The target, ribose 5-phosphate isomerase A from Pseudomonadota: MSKKFNAALGAYKMLKEKKGPLVLGIGTGSTTGYFTKEFLPKLKENISDLYSSSKRTTKLLTDLGFTICEYKPGSSIDIYIDGADEVDSNLNLIKGGGGAHTNEKKLAKQSKEFICIIDDKKLVNCLGDFPLPVEISIEKSDSASLSLYNFSKNVTKRESLSDDGNYLYDIHDFKIEDPNMTEKQILSINGVVDVGIFSINKPSVVVVGLELGYRLIES

The starting binder, a nanobody: DVQLVESGGGLVQAGGSLRLSCAASGFTFDDYPMYWGRQAPGKGREWVSGIVPEVGITAYASSVKGRFTISRDNAKNTLYLQMNNLKPEDTALYYCARGRLGSGDFGYWGQGTQVTVSS

This is the structural model for those sequences.
């Protein structure tokens, strides 16, 4: 509770200091959802437009009384707010434990700044303790999913589909020594829609919630 | 030097109420998030409640939500915890704390005030 509160506080203070109105993108996850539920309403007058990374986040925002803009290629977002499943020392991320990494990456690509909020247990020396999500089109899943075994013998398929109607796979037991190379390799597999590695679209700052307050890691 | 001095603890019967105070000095109180923590005998320190500098944003541990109210008076540099419907499991040493704001800052704990709830 306290670390989630403090991670959210850090994002709140950074946004409050920005001259508005702001165009925001809102990610999906427990820490980001906490920020959205408890802090974002206090910034409402400083927000011109909101984008959501998932159906679940859209429902949360609309229940809070916000109107959500439809994502379009070329949309410009001032600041994207999201969490991560892992963050390494170079600010590369694993994301997508909640199944939303494809749309989260789309928002990050369209954003001038990306603020990542986490508790300190998400900091790792090397990505890969958390299973790596991969979104794969149903049409090409037989061949594409076999290629995932090049990275680990332990690959599982989730029972639920992504918001876009694609399969979600997890690569387990895979230490990711070169996140940038690995992201590019997996994206090159025919049928892969996206992968939960964020080495290209990295945050400019990571807010780390602590028991007392927060600290920042900047690029 | 940052100083946080808690007061208002004591012995109270179950179902009773207490109001804790924390006098703060040595920093710009208005700029900082403030917290209450507690430590029961034989247990680690537990976060109880937090309040941001701005009015209207507070948080509570699930065990105290609806019973405890955190507040601050920035003019008096004082943090409060109103504790209602106290239970024996609320028995603890209660600490005021100041949160760090970003890099190059530190969190500070007070010395604590004892709250004892008899059954």
């Amino acid at each position: 509770m306290s670390k989630k509160f403090n991670a959210a506080l850090g994002a709140y203070k950074m946004l409050k200091e920005k001259k508005g109105p702001l165009v925001l993108g809102i990610g999906t996850g427990s820490t980001t959802g906490y920020f959205t539920k408890e802090f974002l309403p206090k910034l409402k007058e400083n927000i011109s437009d909101l984008y959501s990374s998932s159906k679940r986040t859209t429902k949360l925002l609309t229940d809070l009384g916000f109107t959500i803009c439809e994502y379009k290629p070329g949309s410009s977002i001032d600041i994207y707010i999201d969490g991560a499943d892992e963050v390494d020392s170079n600010l590369n991320l694993i994301k997508g434990g909640g199944g939303a990494h494809t749309n989260e990456k789309k928002l990050a690509k369209q954003s001038k700044e990306f603020i990542c909020i986490i508790d300190d247990k998400k900091l790792v020396n090397c990505l890969g303790d958390f299973p790596l999500p991969v979104e794969i089109s149903i049409e090409k899943s037989d061949s594409a999913s076999l290629s995932l075994y090049n990275f680990s013998k332990n690959v599982t398929k989730r029972e639920s589909l992504s918001d876009d109607g694609n399969y979600l796979y997890d690569i387990h037991d895979f230490k990711i020594e070169d996140p940038n190379m690995t992201e590019k390799q997996i994206l090159s597999i025919n049928g892969v829609v996206d992968v939960g590695i964020f080495s290209i679209n990295k945050p400019s700052v990571v807010v780390v919630g602590l028991e007392l307050g927060y600290r920042l890691i900047e690029s | 030097d940052v100083q946080l001095v808690e007061s208002g603890g004591g012995l109270v019967q179950a179902g009773g109420s207490l109001r804790l105070s924390c006098a703060a000095s040595g920093f710009t109180f208005d700029d900082y998030p403030m917290y209450w923590g507690r430590q029961a005998p034989g247990k680690g320190r537990e976060w109880v409640s937090g309040i941001v500098p701005e009015v209207g944003i507070t948080a509570y541990a699930s065990s105290v939500k609806g019973r405890f109210t955190i507040s601050r008076d920035n003019a008096k540099n004082t943090l409060y915890l109103q504790m209602n419907n106290l239970k024996p499991e609320d028995t603890a040493l209660y600490y005021c704390a100041r949160g760090r704001l970003g890099s190059g800052d530190f969190g500070y704990w007070g010395q604590g005030t004892q709250v004892t709830v008899s059954s």

The site joined a helical surface of the target, bearing F5, N6, L9, Y12, K13, K16, F39 and K42, to a loop and strand running from L210 to L216. The binder's CDR2 lay against the helices, CDR3 followed the loop and strand, and Y35 of CDR1 reached both regions. Numbering is sequential along each chain and follows no antibody scheme. All structures and binding outcomes described here were predicted by computation; none was measured.

## Variant 1

The binder received A to Y at position 59 and G to V at position 107. A59 had rested on target F5, while G107 had grazed target L212. This variant was predicted to bind far worse than the starting design and was discarded. No reliable complex emerged, so crowding by the larger side chains was only a plausible explanation.

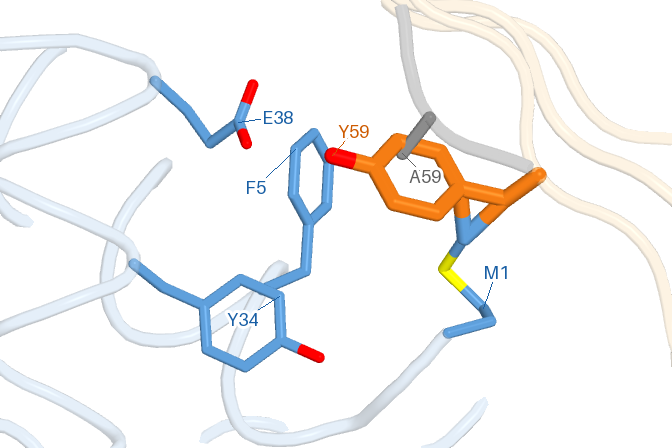
A to Y at binder position 59 near target F5, Y34 and E38, with the old side chain gray, the new one orange and target residues blue. These views use one predicted model apiece and draw its polar contacts as dashes; only those that persist from model to model count as bonds in the text.

## Variant 2

The substitutions were E to D at position 54, R to A at position 100 and L to V at position 101. E54 had formed a salt bridge with target K16, R100 had lain along target L210 and G213 to R215, and L101 had touched target K13 and Y214. With these introduced, predicted affinity rose, and the variant became the working design.

D54 kept the salt bridge, A100 kept the arginine's backbone hydrogen bonds to target L212 and Y214, and V101 still met Y214. Shorter side chains may have preserved the essential interactions with less flexibility to lose, and removing a positive charge beside target R215 may have helped. The individual contributions could not be separated.

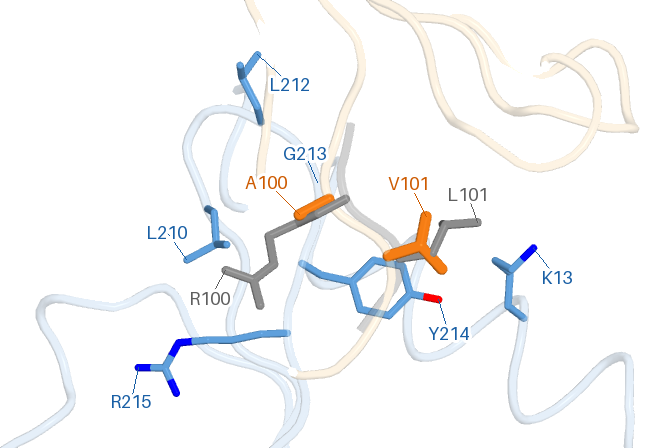
R to A at position 100 and L to V at position 101, beside target K13, L210, Y214 and R215.

## Variant 3

This variant combined Y to T at position 35, G to Y at position 99 and S to T at position 103. Y35 had contacted target F5, N6 and L212, hydrogen bonding to N6 and the G213 backbone. G99 had brushed target L212 and G213, and S103 had hydrogen bonded to the backbone of target L216. Predicted binding worsened greatly, and no dependable arrangement was found. Threonine probably lacked the reach of Y35, and a ring at 99 may have lacked room.

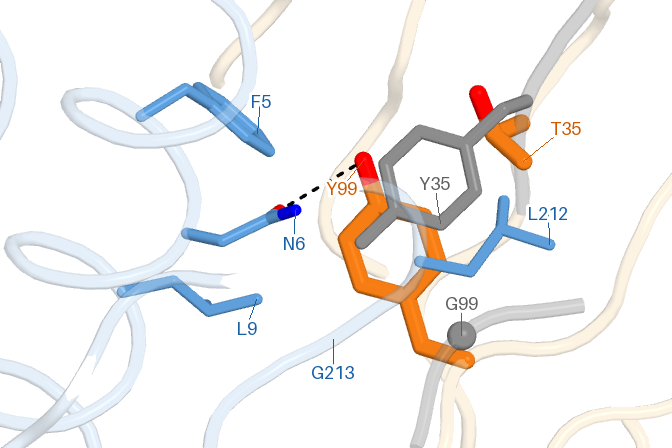
G to Y at position 99 and Y to T at position 35, near target F5, N6, L212 and G213.

## Variant 4

D to W at position 54 accompanied R to E at position 98 and G to A at position 102. D54 had paired with target K16, R98 had skimmed target L212, and G102 had bonded backbone to backbone with target Y214. The predicted effect on affinity was strongly detrimental. The binder moved elsewhere, placing W54 against target Y149 and K153 and A102 against target S188. Losing the salt bridge and disturbing CDR3 may both have undermined the original fit.

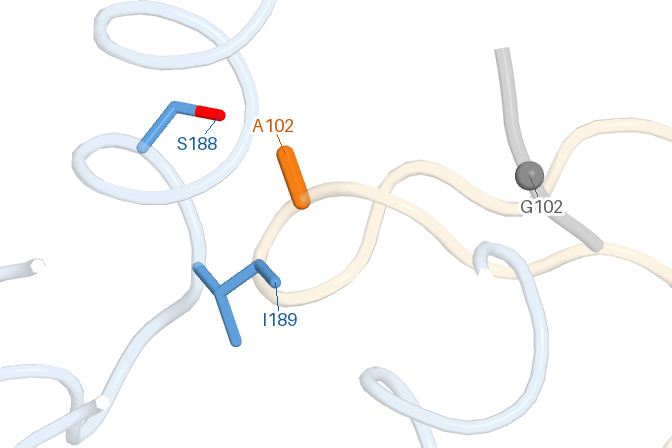
G to A at position 102 near target S188 and I189, with the earlier binder superimposed on the new pose.

## Variant 5

The binder carried P to A at position 53, I to V at position 57 and G to A at position 107. I57 had leaned on target F39 and K42; P53 had only marginal contact with target L9 and K13, as had G107 with target L212. Relative to the working design, the modelled interaction was much weaker. Without a trustworthy complex, contacts could not explain why such modest substitutions cost so much, although exchanging proline or glycine can alter loop shape.

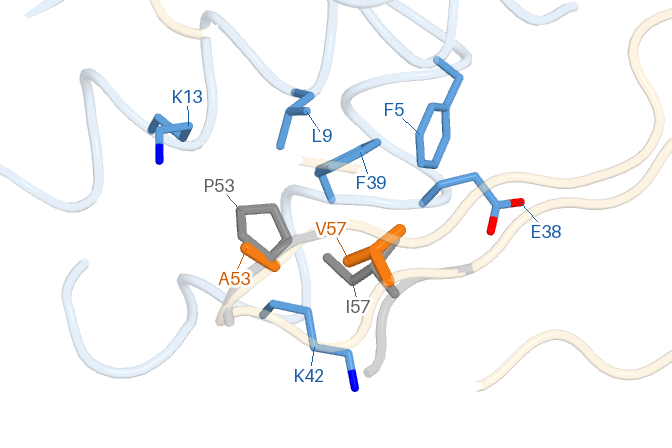
I to V at position 57 and P to A at position 53, overlaid on the earlier pose near target L9, K13, F39 and K42.

## Variant 6

I to N at position 57 was paired with V to W at position 101. I57 had covered target F39 and K42, and V101 had met target Y214. The variant was expected to bind far worse. It settled on another surface, with N57 just reaching target Y149 and W101 near target S147 and N190. A polar amide probably suited F39 poorly, and tryptophan may have been too bulky beside the strand.

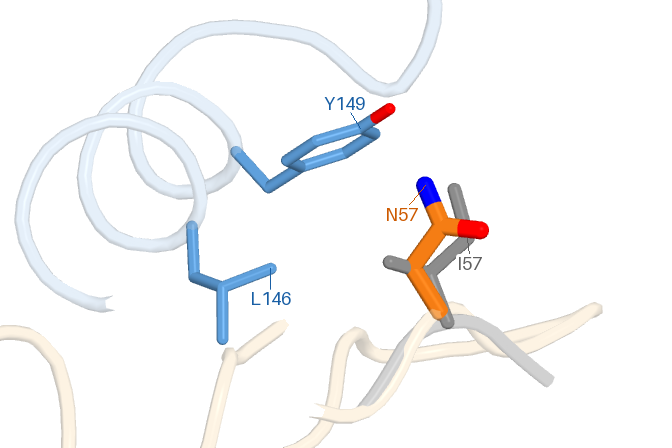
I to N at position 57 near target L146 and Y149, with the earlier binder superimposed on the new pose.

## Variant 7

The substitutions were D to S at position 31, Y to V at position 35 and G to A at position 99. Y35 had bridged the target's helix and loop, while D31 lay at the fringe of target K13 and G99 beside target L212 and G213. With these introduced, computed affinity fell sharply.

V35 and A99 both touched target L212, but position 35 lost its contact with F5 and its hydrogen bonds to N6 and G213. Nonpolar contact with L212 apparently could not replace the tyrosine's bridge.

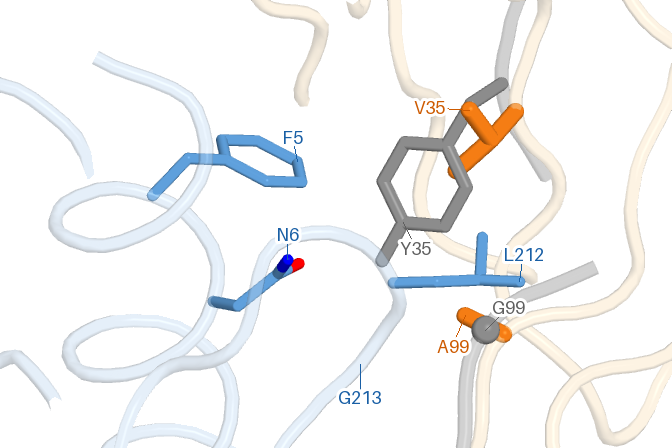
Y to V at position 35 and G to A at position 99, with target F5, N6, L212 and G213.

## Variant 8

CDR3 received G to F at position 102 and S to I at position 103. The old residues had hydrogen bonded to the target backbone at Y214 and L216, respectively. Binding worsened in the prediction. Neither new residue held a steady contact, suggesting that this exposed strand needed hydrogen bonding partners more than hydrophobic bulk.

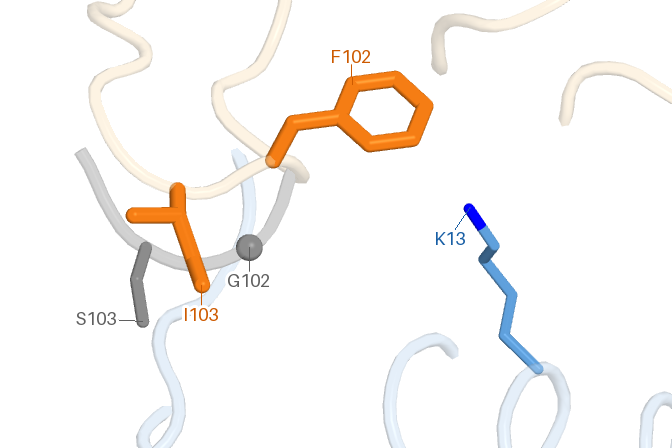
G to F at position 102 and S to I at position 103, with target K13 and the earlier binder superimposed on the new pose.

## Variant 9

Y to W at position 35 came with G to R at position 50. Y35 had bonded to target N6 and G213 and rested on F5, which G50 scarcely reached. The expected effect on affinity was severely detrimental, and the binder could not be placed reliably. Tryptophan lacks the tyrosine hydroxyl, and arginine may have forced a long, charged side chain against the nonpolar F5.

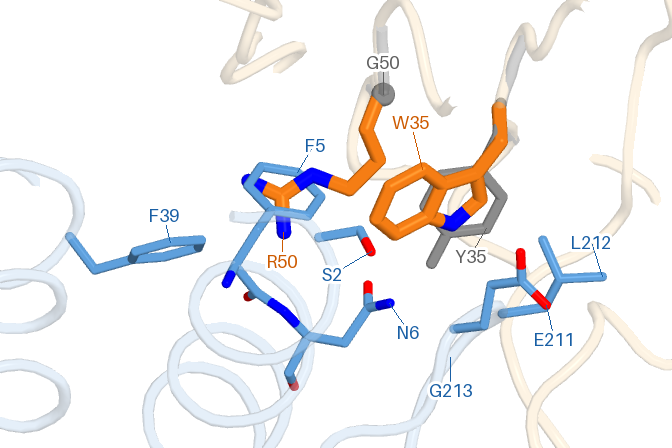
Y to W at position 35 and G to R at position 50, overlaid on the earlier pose near target F5, N6, L212 and G213.

## Variant 10

This variant joined Y to F at position 35, V to K at position 52 and S to T at position 103. V52 had sat against target F5, L9 and F39; Y35 had bonded to target N6 and G213, and S103 to target L216. Compared with the working design, the predicted interaction was weaker. The binder relocated, bringing F35 and K52 against target L146. Loss of the tyrosine hydroxyl and a charge facing the hydrophobic patch were both plausible causes.

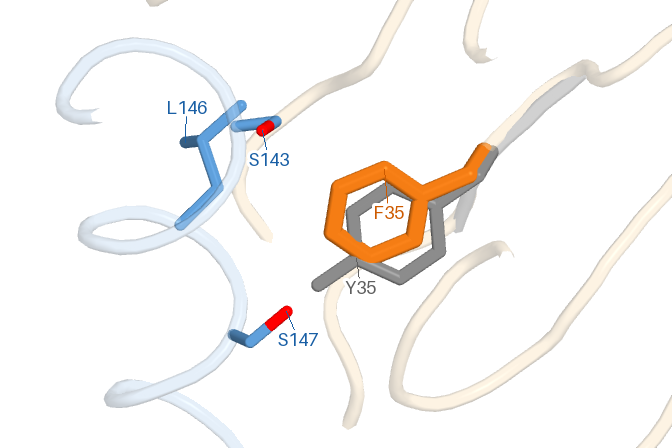
Y to F at position 35 near target S143, L146 and S147, with the earlier binder superimposed on the new pose.

## Variant 11

The binder received V to A at position 55 and A to V at position 97. V55 had contacted target Y12, and A97 had abutted target L212. The variant was predicted to bind much more poorly, with no convincing placement. A branched side chain may not have fitted beside L212, although that substitution was not tested alone.

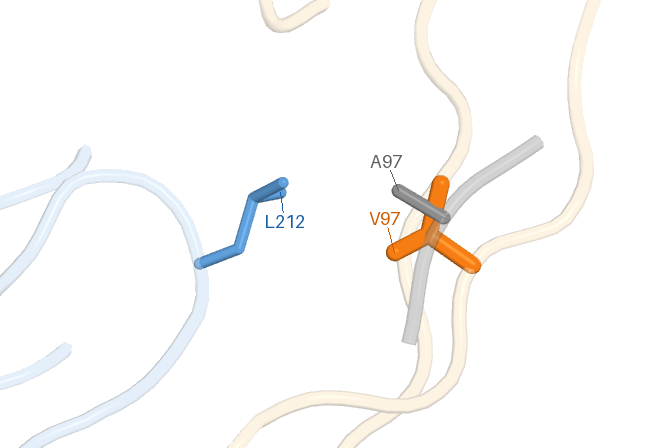
A to V at position 97 beside target L212.

## Variant 12

G to V at position 50 and V to I at position 52 enlarged CDR2. G50 had grazed target F5, while V52 had touched F5, L9 and F39. With these introduced, predicted affinity held about steady, and the working design was retained.

Binder V50 and I57 gained contact with target F5, but Y35 lost it, and I52 no longer met target F39. The added bulk seemed to redistribute the packing without improving it.

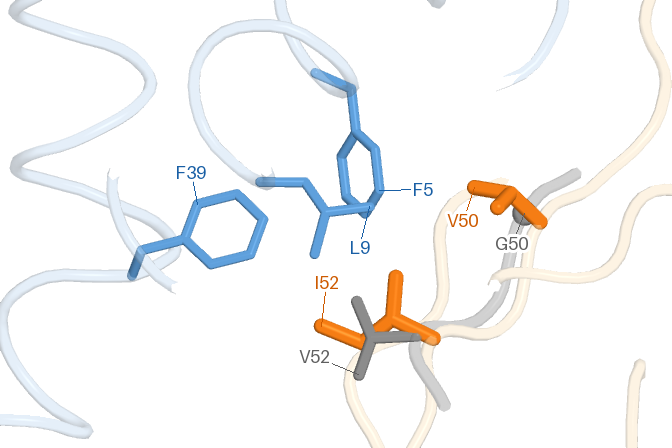
V to I at position 52 and G to V at position 50, against target F5, L9 and F39.

## Variant 13

The substitutions were P to M at position 33, G to S at position 102 and G to V at position 107. P33 had rested on target L9, G102 had bonded to the backbone of target Y214, and G107 had brushed target L212. Modelled binding worsened markedly, leaving no credible complex to inspect. Replacing proline and glycines may have reshaped CDR1 and CDR3.

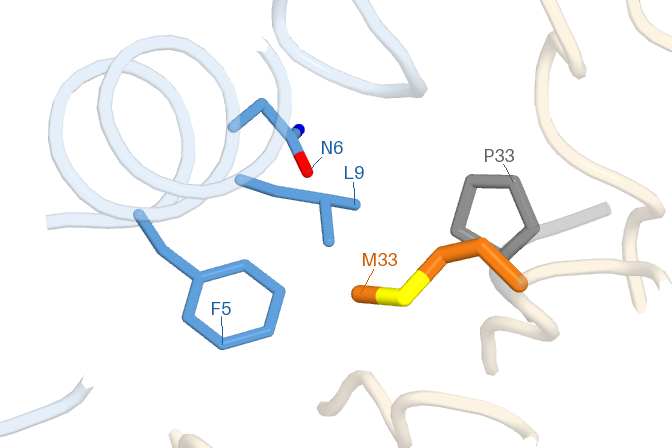
P to M at position 33 near target F5, N6 and L9.

## Variant 14

V to T at position 52 accompanied G to I at position 99. V52 had faced target F5, L9 and F39, and G99 had lightly touched target L212 and G213. The computed effect on affinity was highly detrimental, and the binder's placement was uncertain. Threonine presumably put a hydroxyl in nonpolar surroundings, while isoleucine may have crowded the target loop.

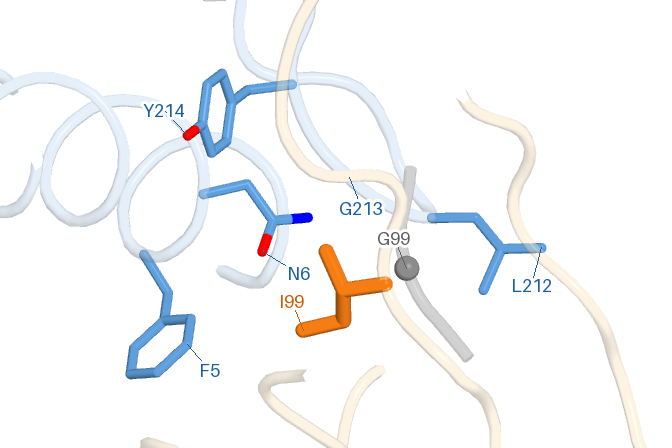
G to I at position 99 near target N6, L212, G213 and Y214.

## Variant 15

CDR2 received V to G at position 55 and G to D at position 56. V55 had lain against target Y12, whereas G56 had no persistent contact. Relative to the working design, the predicted interaction was stronger, and both substitutions were carried forward.

G55 made no steady contact, but binder I57 now reached target Y12, and D56 lightly touched target Y12 and K42. Moving the glycine may have relaxed the turn, and the carboxylate may have been attracted to K42, although no salt bridge appeared there.

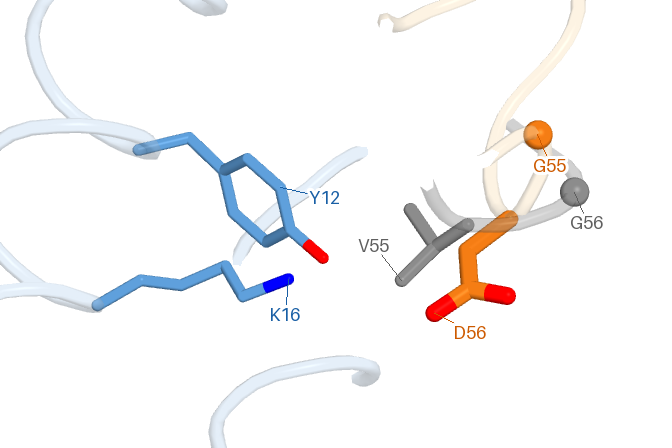
V to G at position 55 and G to D at position 56, near target Y12 and K16.

## Variant 16

This variant combined P to A at position 33, G to A at position 50 and V to L at position 52. P33 had contacted target L9, G50 had skimmed target F5, and V52 had met both, along with F39. It was expected to bind far worse than the new working design.

A33 largely withdrew from target L9, while A50 settled on target F5 and L52 added target Y12. The contacts alone did not explain so large a loss; the missing proline or the different shape of leucine may have contributed.

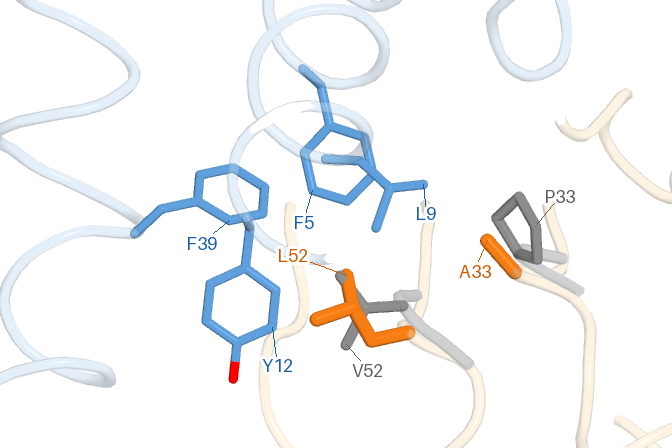
V to L at position 52 and P to A at position 33, with target F5, L9, Y12 and F39.

## Variant 17

D to E at position 54 was paired with G to D at position 107. D54 had formed the salt bridge to target K16, and G107 had just reached target L212. With these introduced, predicted affinity fell. E54 kept the bridge, while D107 pressed against L212. A carboxylate beside leucine was a likely liability, though the more flexible glutamate could also have carried a cost.

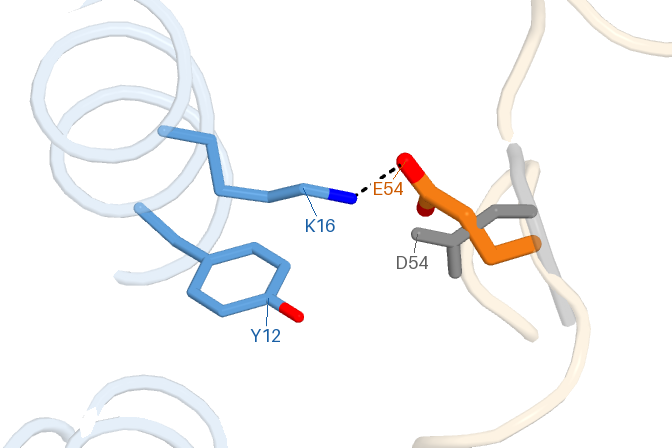
D to E at position 54 near target Y12 and K16.

## The resulting design

Variant 15 was the best design, predicted to bind far better than the starting nanobody. It carried E to D at position 54, V to G at position 55, G to D at position 56, R to A at position 100 and L to V at position 101.

Its sequence: DVQLVESGGGLVQAGGSLRLSCAASGFTFDDYPMYWGRQAPGKGREWVSGIVPDGDITAYASSVKGRFTISRDNAKNTLYLQMNNLKPEDTALYYCARGAVGSGDFGYWGQGTQVTVSS

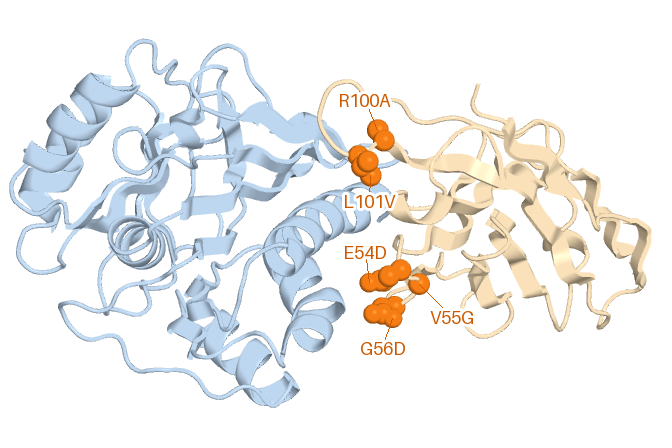
The whole final complex, with the target pale blue, the binder pale orange and side chains that differ from the start as orange spheres.

Because substitutions were always tested together, preferences at single positions remained inferences. The predictions favored tyrosine at binder position 35, with its ring against target F5 and L212 and its hydroxyl bonded to N6 and G213. Every variant that replaced it fared worse. Around it they favored nonpolar residues: P33, V52, I57 and A59 over the target patch of F5, L9, Y12 and F39, and A97 against target L212. The unvaried framework residues W47 and W109 covered the target's N terminus and L212, respectively.

At the rim, the favored binder offered an acidic residue at 54 to target K16, followed by G55 and D56, while the D31 backbone bonded to target K13. Along the target's loop and strand it relied on backbone hydrogen bonds from A100 and G102, with a compact V101 against target Y214.

The predictions disfavored variants that enlarged the glycines at 99, 102 or 107, added bulk at 59 or 97, removed the prolines at 33 or 53, or placed polar side chains at 52 or 57. Overall, they favored a preserved hydrophobic center, acidic groups near the target's lysines, and small side chains where the two backbones met.